Ranking nanobody variants against Haliotis glutathione S-transferase 1-like

Our target is glutathione S-transferase 1-like from Haliotis, possibly a single domain of it: MASYSLLYFNGRGRAEIIRLLFTLKGQDFEDKRVTHETWPAEKPKTPFGQMPVLTIDGKVYTESLAIAKFLAKEFGFYGSTNQEEYEIDQITGMCNDLFTEMVREFFEQDKERKANMTQNLKEKTKPRFVGNLEKILSAKGKGYCIGETLSLGDLVLYDTLDGRVADDIIDKYPNVKAVMNNVRSNDRIKAYLAARVPTPM

Our starting binder is a nanobody of 118 residues: EVQLLESGGGEVQPGGSLRLSCAASGFTFSEDSMHWYRQAPGKQREWVSTIMSEGLTFYAESVKGRFTISRDNAKNTLYLQMSSLRAEDTAVYYCAREDTKNATNIVWGQGTLVTVKP

Folding the sequences together gives this model.
């Protein structure tokens, strides 16, 4: 059996999708976490001075979405056809675009610029993004990104929206809400979420 | 032994203000990020605010513009200035510190109750 060790901050960030993949599979892993204050000492030990880093039997993997895709293929959460892989990649790419904007807003320290970013995210970007997801998902009508089972697309969608997009936006969109609920209702995910301590990002 | 002791909670009218304090001991306070969390009745504990050792601050969306986190490293004390309080701010507020040896170990205070009257 392979040995998995994940290194990241104590937070969701770009690592949470990897944790959700392990959780959905029921695969044990070492969940190593550093603080902001201890990261400078760990940074030179990483291949590119960045996290997350996943180590599998001594081999080092970087880039959160590349890791997620690799694990999803390994665990059977990536579909089985070129079309299904495209559909997962489409959702993942859209979610990454929104996440990147949310990270920029979160770390912005100029009060006026941050307030403008916050307003634009709330009033324009987030509603438009969820509406576009709904268009994609409503064409399928099954409450999943592909087929009738959970896959990487559902986990990325869930992690991108959960606690980051207001419920009153999500509640307007039944197919997006259905995906969120299907992720939450999985027994392993449910147990994981109940035990997870909230963090800033 | 790490200890975190919150104070300053109480009852307040909507729109009112309170200042919470957290006295810290048993570690090098000035070198660590410090956090406020809260837990309303029947709800999961939620993150409220963080101040890093170098002074950067972060806030949950629900409290932005109303709450201000600060620290006094000479007094080993963390603060939360709350203003424009709303009924949904009613909760037990916790001071928290991540263990620098194992960030998954969060040290919690006992909490201080804030009640915003309806």
């Amino acid at each position: 059996m392979a040995s998995y060790s994940l290194l990241y901050f104590n937070g969701r960030g770009r690592a949470e999708i990897i944790r959700l993949l392990f959780t959905l599979k029921g695969q044990d892993f070492e969940d190593k976490r550093v603080t902001h204050e201890t990261w400078p000492a760990e940074k030179p030990k990483t291949p590119f001075g960045q996290m997350p880093v996943l180590t599998i039997d001594g081999k080092v993997y970087t880039e959160s979405l590349a890791i997620a895709k690799f694990l999803a293929k390994e665990f059977g959460f990536y579909g089985s056809t070129n079309q299904e892989e495209y559909e997962i990649d489409q959702i993942t790419g859209m979610c990454n675009d929104l996440f990147t904007e949310m990270v920029r807003e979160f770390f912005e320290q100029d009060k006026e610029r941050k307030a403008n970013m916050t307003q634009n995210l709330k009033e324009k970007t987030k509603p438009r993004f969820v509406g576009n997801l709904e268009k994609i998902l409503s064409a399928k009508g099954k409450g999943y990104c592909i087929g009738e089972t959970l896959s990487l697309g559902d986990l990325v969608l869930y992690d991108t929206l959960d606690g980051r997009v207001a419920d009153d936006i999500i509640d307007k969109y039944p197919n997006v809400k259905a995906v969120m609920n299907n992720v939450r209702s999985n027994d392993r995910i449910k147990a994981y979420l109940a035990a997870r301590v909230p963090t800033p990002m | 032994e790490v200890q975190l002791l919150e104070s300053g909670g109480g009852e307040v009218q909507p729109g009112g203000s309170l200042r919470l304090s957290c006295a810290a001991s048993g570690f090098t306070f000035s070198e660590d990020s410090m956090h406020w969390y809260r837990q309303a009745p029947g709800k999961q504990r939620e993150w409220v605010s963080t101040i890093m050792s170098e002074g950067l601050t972060f806030y949950a969306e629900s409290v932005k513009g109303r709450f201000t986190i600060s620290r006094d490293n000479a007094k080993n004390t963390l603060y939360l200035q709350m203003s424009s309080l709303r009924a949904e701010d009613t909760a037990v507020y916790y001071c928290a510190r991540e263990d620098t040896k194992n960030a998954t170990n969060i040290v919690w205070g006992q909490g201080t109750l804030v009640t915003v009257k309806p």

Let's look at the site, numbering each chain sequentially, with no antibody scheme. On the target, N10 and the stretch from R33 to T38 meet the binder's three CDR loops. Target residues E105, F106, F107 and Q109 meet CDR2 and the framework, while the target loop from V197 to P200 lies mostly against the framework.

Every structure and binding effect here is computed, and nothing has been measured. We compare each mutant with the baseline, the best design so far, and keep a mutation only if it improves on that design.

1. The S33R mutant, modelled with the target, is seemingly a weaker binder than the start. In CDR1, the binder's S33 hydrogen-bonds to target E37, with a backbone bond as well. Arginine might seem a natural partner for a glutamate, but the mutant has no reliable placement on the target. Perhaps this close approach leaves room only for a small side chain. We keep serine.

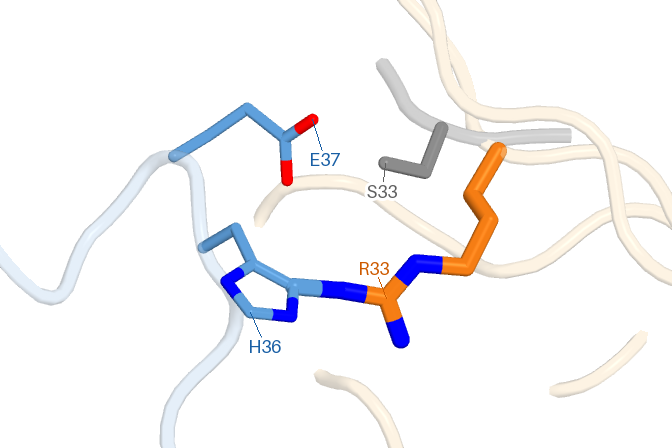
S33R near target H36 and E37, with the old side chain in gray, the new one in orange and target residues in blue. The close-ups each come from a single predicted structure, whose polar contacts are dashed; the discussion ignores those that don't recur across predictions.

2. If we make M52Q, binding is predicted to be poorer. The binder's M52, in CDR2, rests against target H36. Glutamine is similar in length but ends in a polar amide, which is costly to bury without hydrogen-bond partners. The mutant's position is uncertain, so we can only infer that nonpolar surface matters here. The baseline stands.

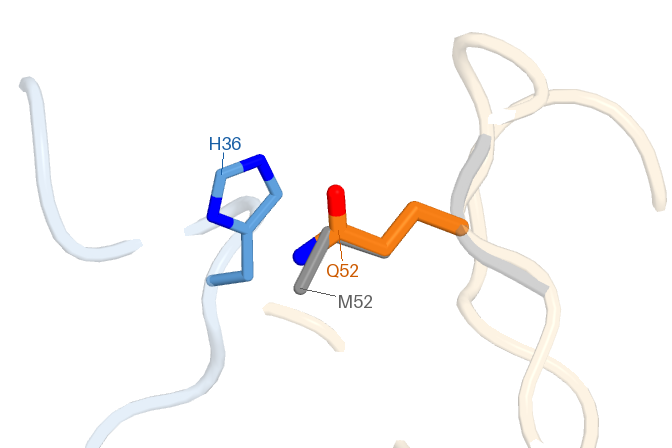
M52Q, overlaid on the baseline's pose, beside target H36.

3. Next comes A103P, and the computed verdict is beneficial. In CDR3, alanine makes a backbone hydrogen bond to target N10 and lies against N10, R33 and V34. Proline keeps all of that and also reaches target T35. Nearby, binder E98 gains contact with target T35, and binder T100 with target T38. The ring plausibly adds surface while stiffening the loop in a suitable shape. We carry A103P forward.

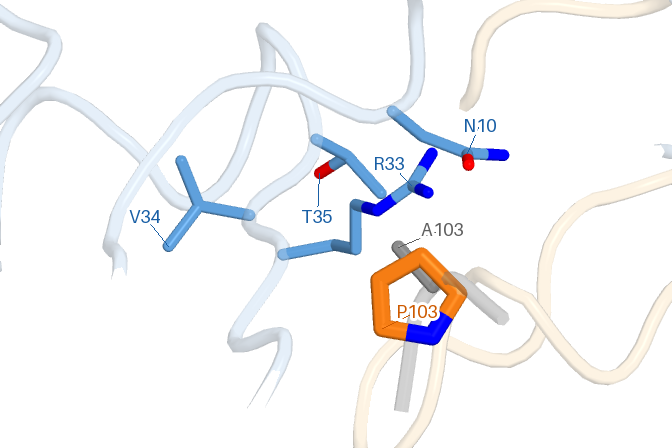
A103P among target N10, R33, V34 and T35.

4. For S33V, predicted affinity shows a steep decline from the baseline. Valine is much smaller than arginine, but it is branched and lacks the hydroxyl that serine can offer target E37. No dependable bound arrangement emerges. Taken together, the two mutants suggest that this binder position needs both small size and the ability to hydrogen-bond.

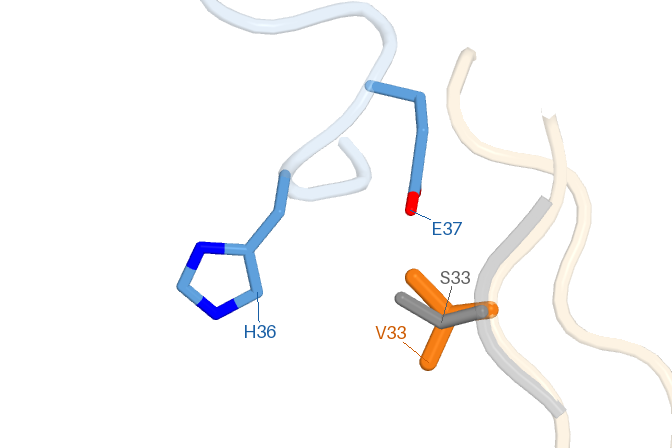
S33V, superimposed on the baseline's pose, with target H36 and E37.

5. With M52H, the modelled binder appears to hold the target far less tightly. Histidine could in principle stack on target H36, where methionine lies, but the complex is too uncertain to show any such contact. Like glutamine, it brings polar atoms to a spot that may prefer a hydrophobic group. We set it aside.

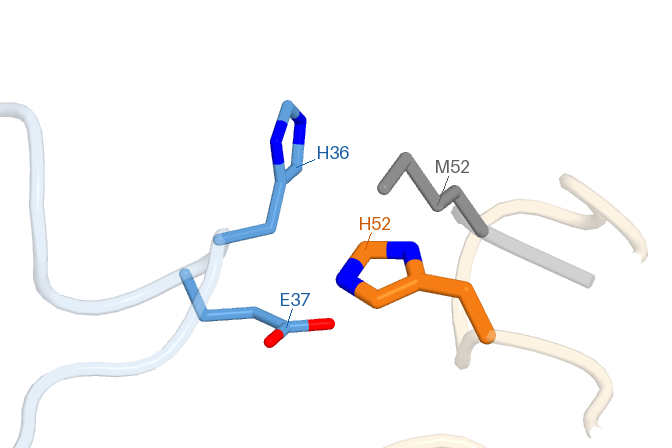
M52H with target H36 and E37.

6. Carrying T57R, the binder is expected to attach less firmly. This CDR2 threonine only grazes target K114, and arginine does no more than brush target Q109 and K114. A positive charge near a lysine could be unfavorable, but such marginal contacts don't really explain the loss. Threonine stays.

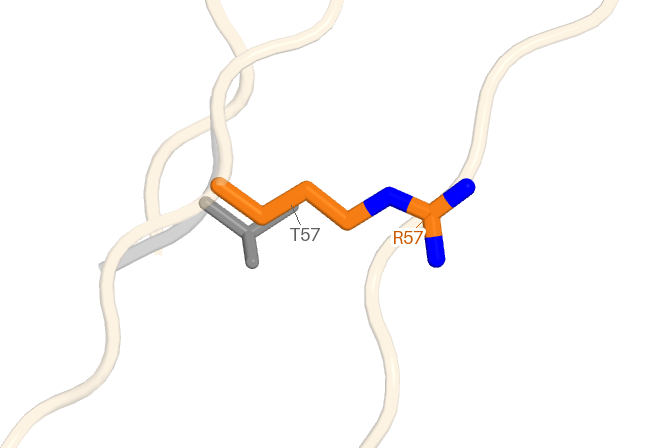
T57R, with no target residue near enough to be drawn.

7. In its modelled complex, the T104Y mutant looks like a much weaker binder. The CDR3 threonine sits against target R33. Tyrosine often pairs well with arginine, yet here the binder cannot be placed with confidence. One possibility is that a broad, rigid ring fits poorly between the loop and the target's strand. The baseline is unchanged.

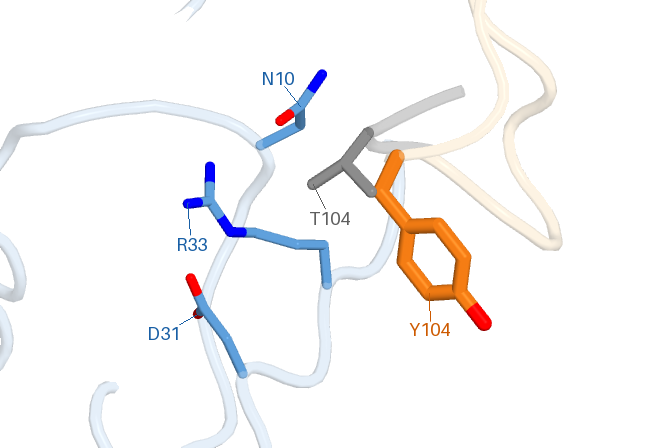
T104Y, laid over the baseline's pose, near target N10, D31 and R33.

8. If we introduce P103H, the prediction is much poorer binding. The binder's proline nestles among target N10, R33, V34 and T35, and with histidine we have no trustworthy picture of the contacts. Since alanine and proline both fit, the likely reading is that this niche takes a compact residue and histidine is too bulky. We retain proline.

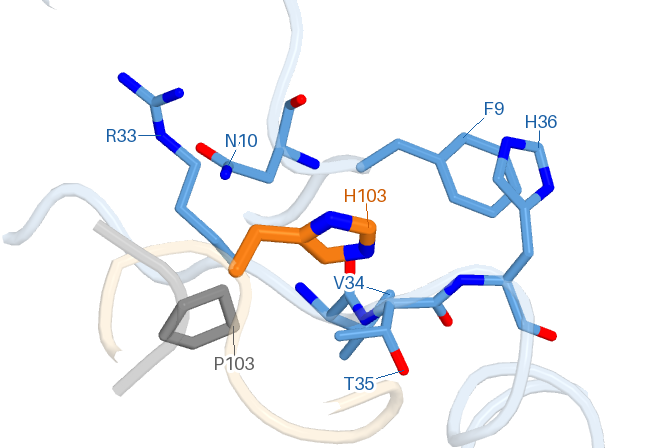
P103H, overlaid on the baseline's pose, with target F9, N10 and R33 through H36.

9. For L56R, the computed verdict is strongly detrimental. Leucine, in CDR2, leans on target Q109. Arginine replaces that compact hydrocarbon with a long, charged chain, and the mutant settles into no convincing position. Lost packing or the cost of partly burying a charge could be responsible, though we cannot tell which. Leucine stays.

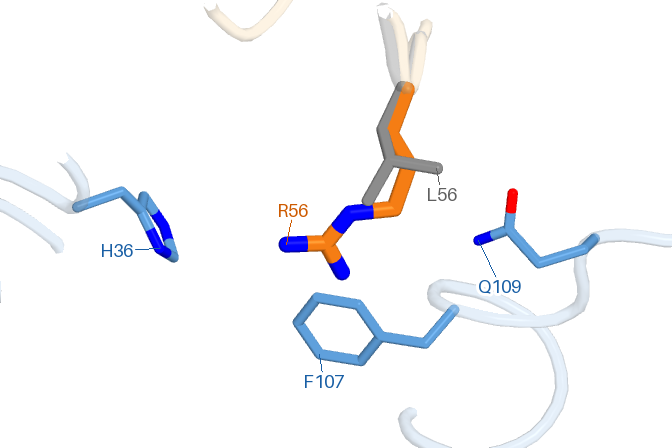
L56R, superimposed on the baseline's pose, with target H36, F107 and Q109.

10. With D32H, predicted affinity improves over the baseline. This CDR1 position only skims target E37, whether it holds aspartate or histidine, so direct contacts don't account for the gain. A reasonable inference is that removing a negative charge near the glutamate eases repulsion, which can act without close contact. Our baseline becomes D32H+A103P.

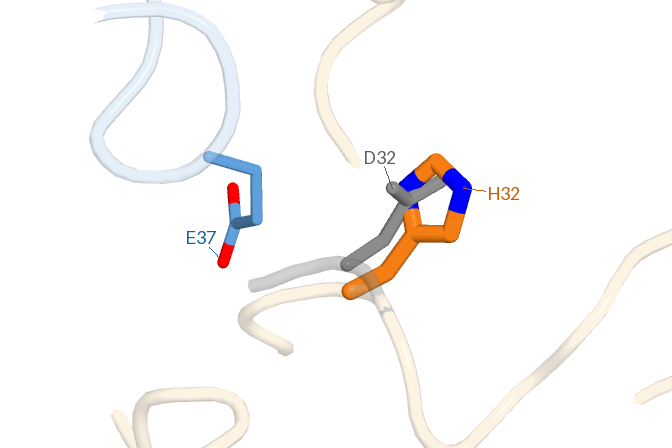
D32H beside target E37.

11. With D99T, the modelled binder appears to bind less tightly. Both the old and new CDR3 residues make only glancing contact with target T35. Elsewhere, relative to the current baseline, binder S53 gains a hydrogen bond and packing with target E37, and binder E98 no longer sits close to that like charge. Those shifts sound helpful, so the contacts leave this result unexplained. We keep aspartate.

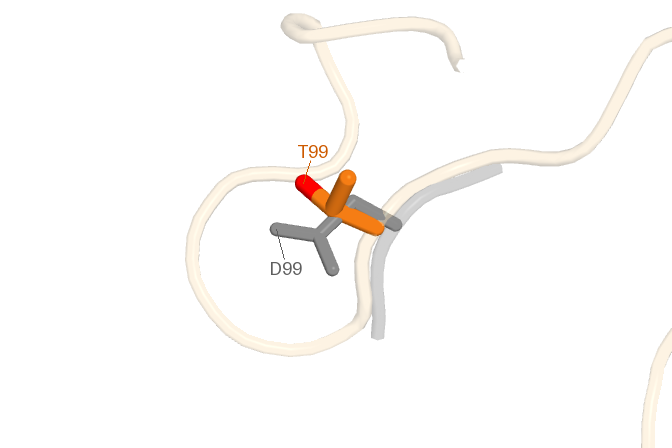
D99T, with no target residue within drawing range.

12. Carrying M52W, the binder is expected to attach far more firmly. Tryptophan preserves methionine's contact with target H36 and extends to target F107, bridging two parts of the site. Its large, mostly nonpolar ring probably suits these aromatic neighbors, which also fits the poorer showing of the smaller, more polar glutamine and histidine. The baseline is now D32H+M52W+A103P.

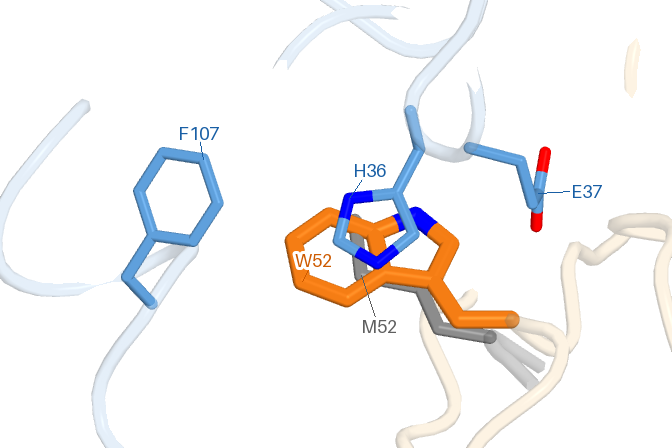
M52W with target H36, E37 and F107.

13. The T104R mutant, modelled with the target, seems about as strong a binder as the baseline. Arginine still lies against target R33 and adds packing and a salt bridge with target D31. It also brings its positive charge close to that of R33, so attraction and repulsion may cancel. Its flexibility might explain why it is tolerated where tyrosine is not. With no clear gain, we keep threonine.

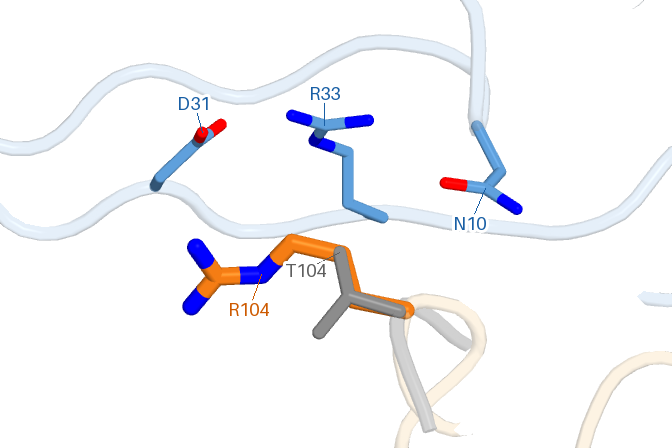
T104R near target N10, D31 and R33.

14. If we make E54F, binding is predicted to be much poorer. The CDR2 glutamate touches and hydrogen-bonds to target H36, despite lying near the negative charge of target E37. Phenylalanine finds no lasting contact at all. In the binder's framework, W47 also loses target F106 and picks up P198, hinting at a wider shift. The bond to H36 seems worth more than any relief from repulsion, and glutamate stays.

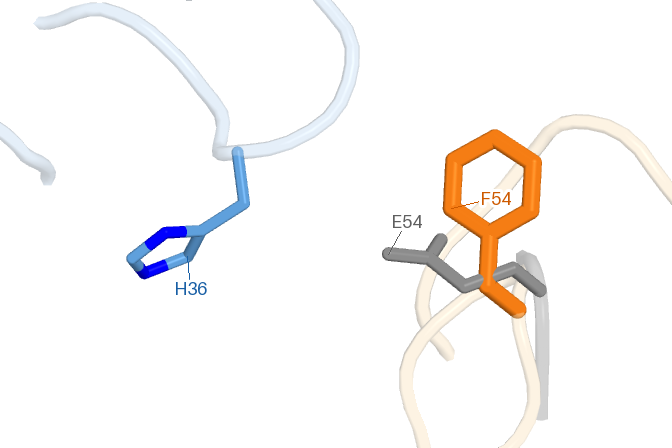
E54F beside target H36.

15. For F58V, the computed verdict is detrimental. Phenylalanine, in CDR2, presses against both F106 and F107 of the target, whereas valine reaches only F106. Binder W47 gains contact with target P198, and binder E61 forms a salt bridge with target K126, but these apparently do not make up for the lost aromatic packing. We keep phenylalanine.

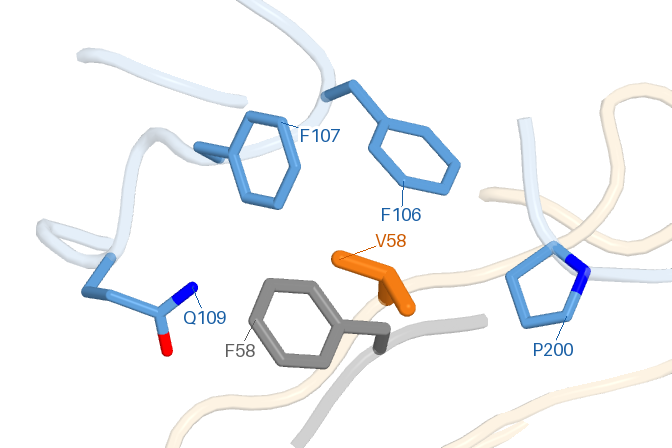
F58V with target F106, F107, Q109 and P200.

The best design of the series is therefore D32H+M52W+A103P. It has a confidently modelled interface and is predicted to bind far better than the start. Here is its sequence: EVQLLESGGGEVQPGGSLRLSCAASGFTFSEHSMHWYRQAPGKQREWVSTIWSEGLTFYAESVKGRFTISRDNAKNTLYLQMSSLRAEDTAVYYCAREDTKNPTNIVWGQGTLVTVKP

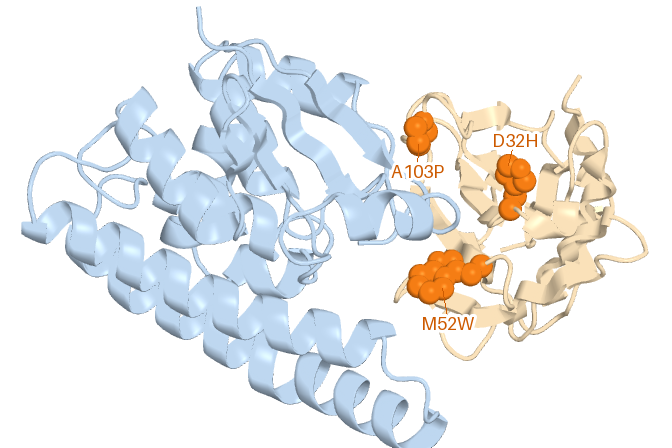
The whole final complex, with the target in pale blue, the binder in pale orange and the side chains of D32H+M52W+A103P as orange spheres.

So what does this target want from a binder? Around target H36, F106 and F107, the predictions favor large aromatic side chains: W52 bridging H36 and F107, and F58 covering both phenylalanines, with L56 alongside on target Q109. The binder's framework adds W47 against target F106, T199 and P200, Y37 against P198, and K64 paired with E105, though no mutant tests these three.

Around target H36 and E37, they favor specific hydrogen bonds, from the binder's small S33 and its S53 to E37, and from E54 to H36, with histidine preferred over aspartate at binder position 32. Against target N10 and R33 through T35, they favor a compact proline at binder position 103, supported by E98, with threonine or arginine at 104.

On the binder, the predictions argue against smaller polar residues at 52, bulky rings at 103 or 104, arginine at 33, 56 or 57, threonine at 99, trimming the ring from 58, and trading the hydrogen bonds at 33 or 54 for hydrophobic side chains.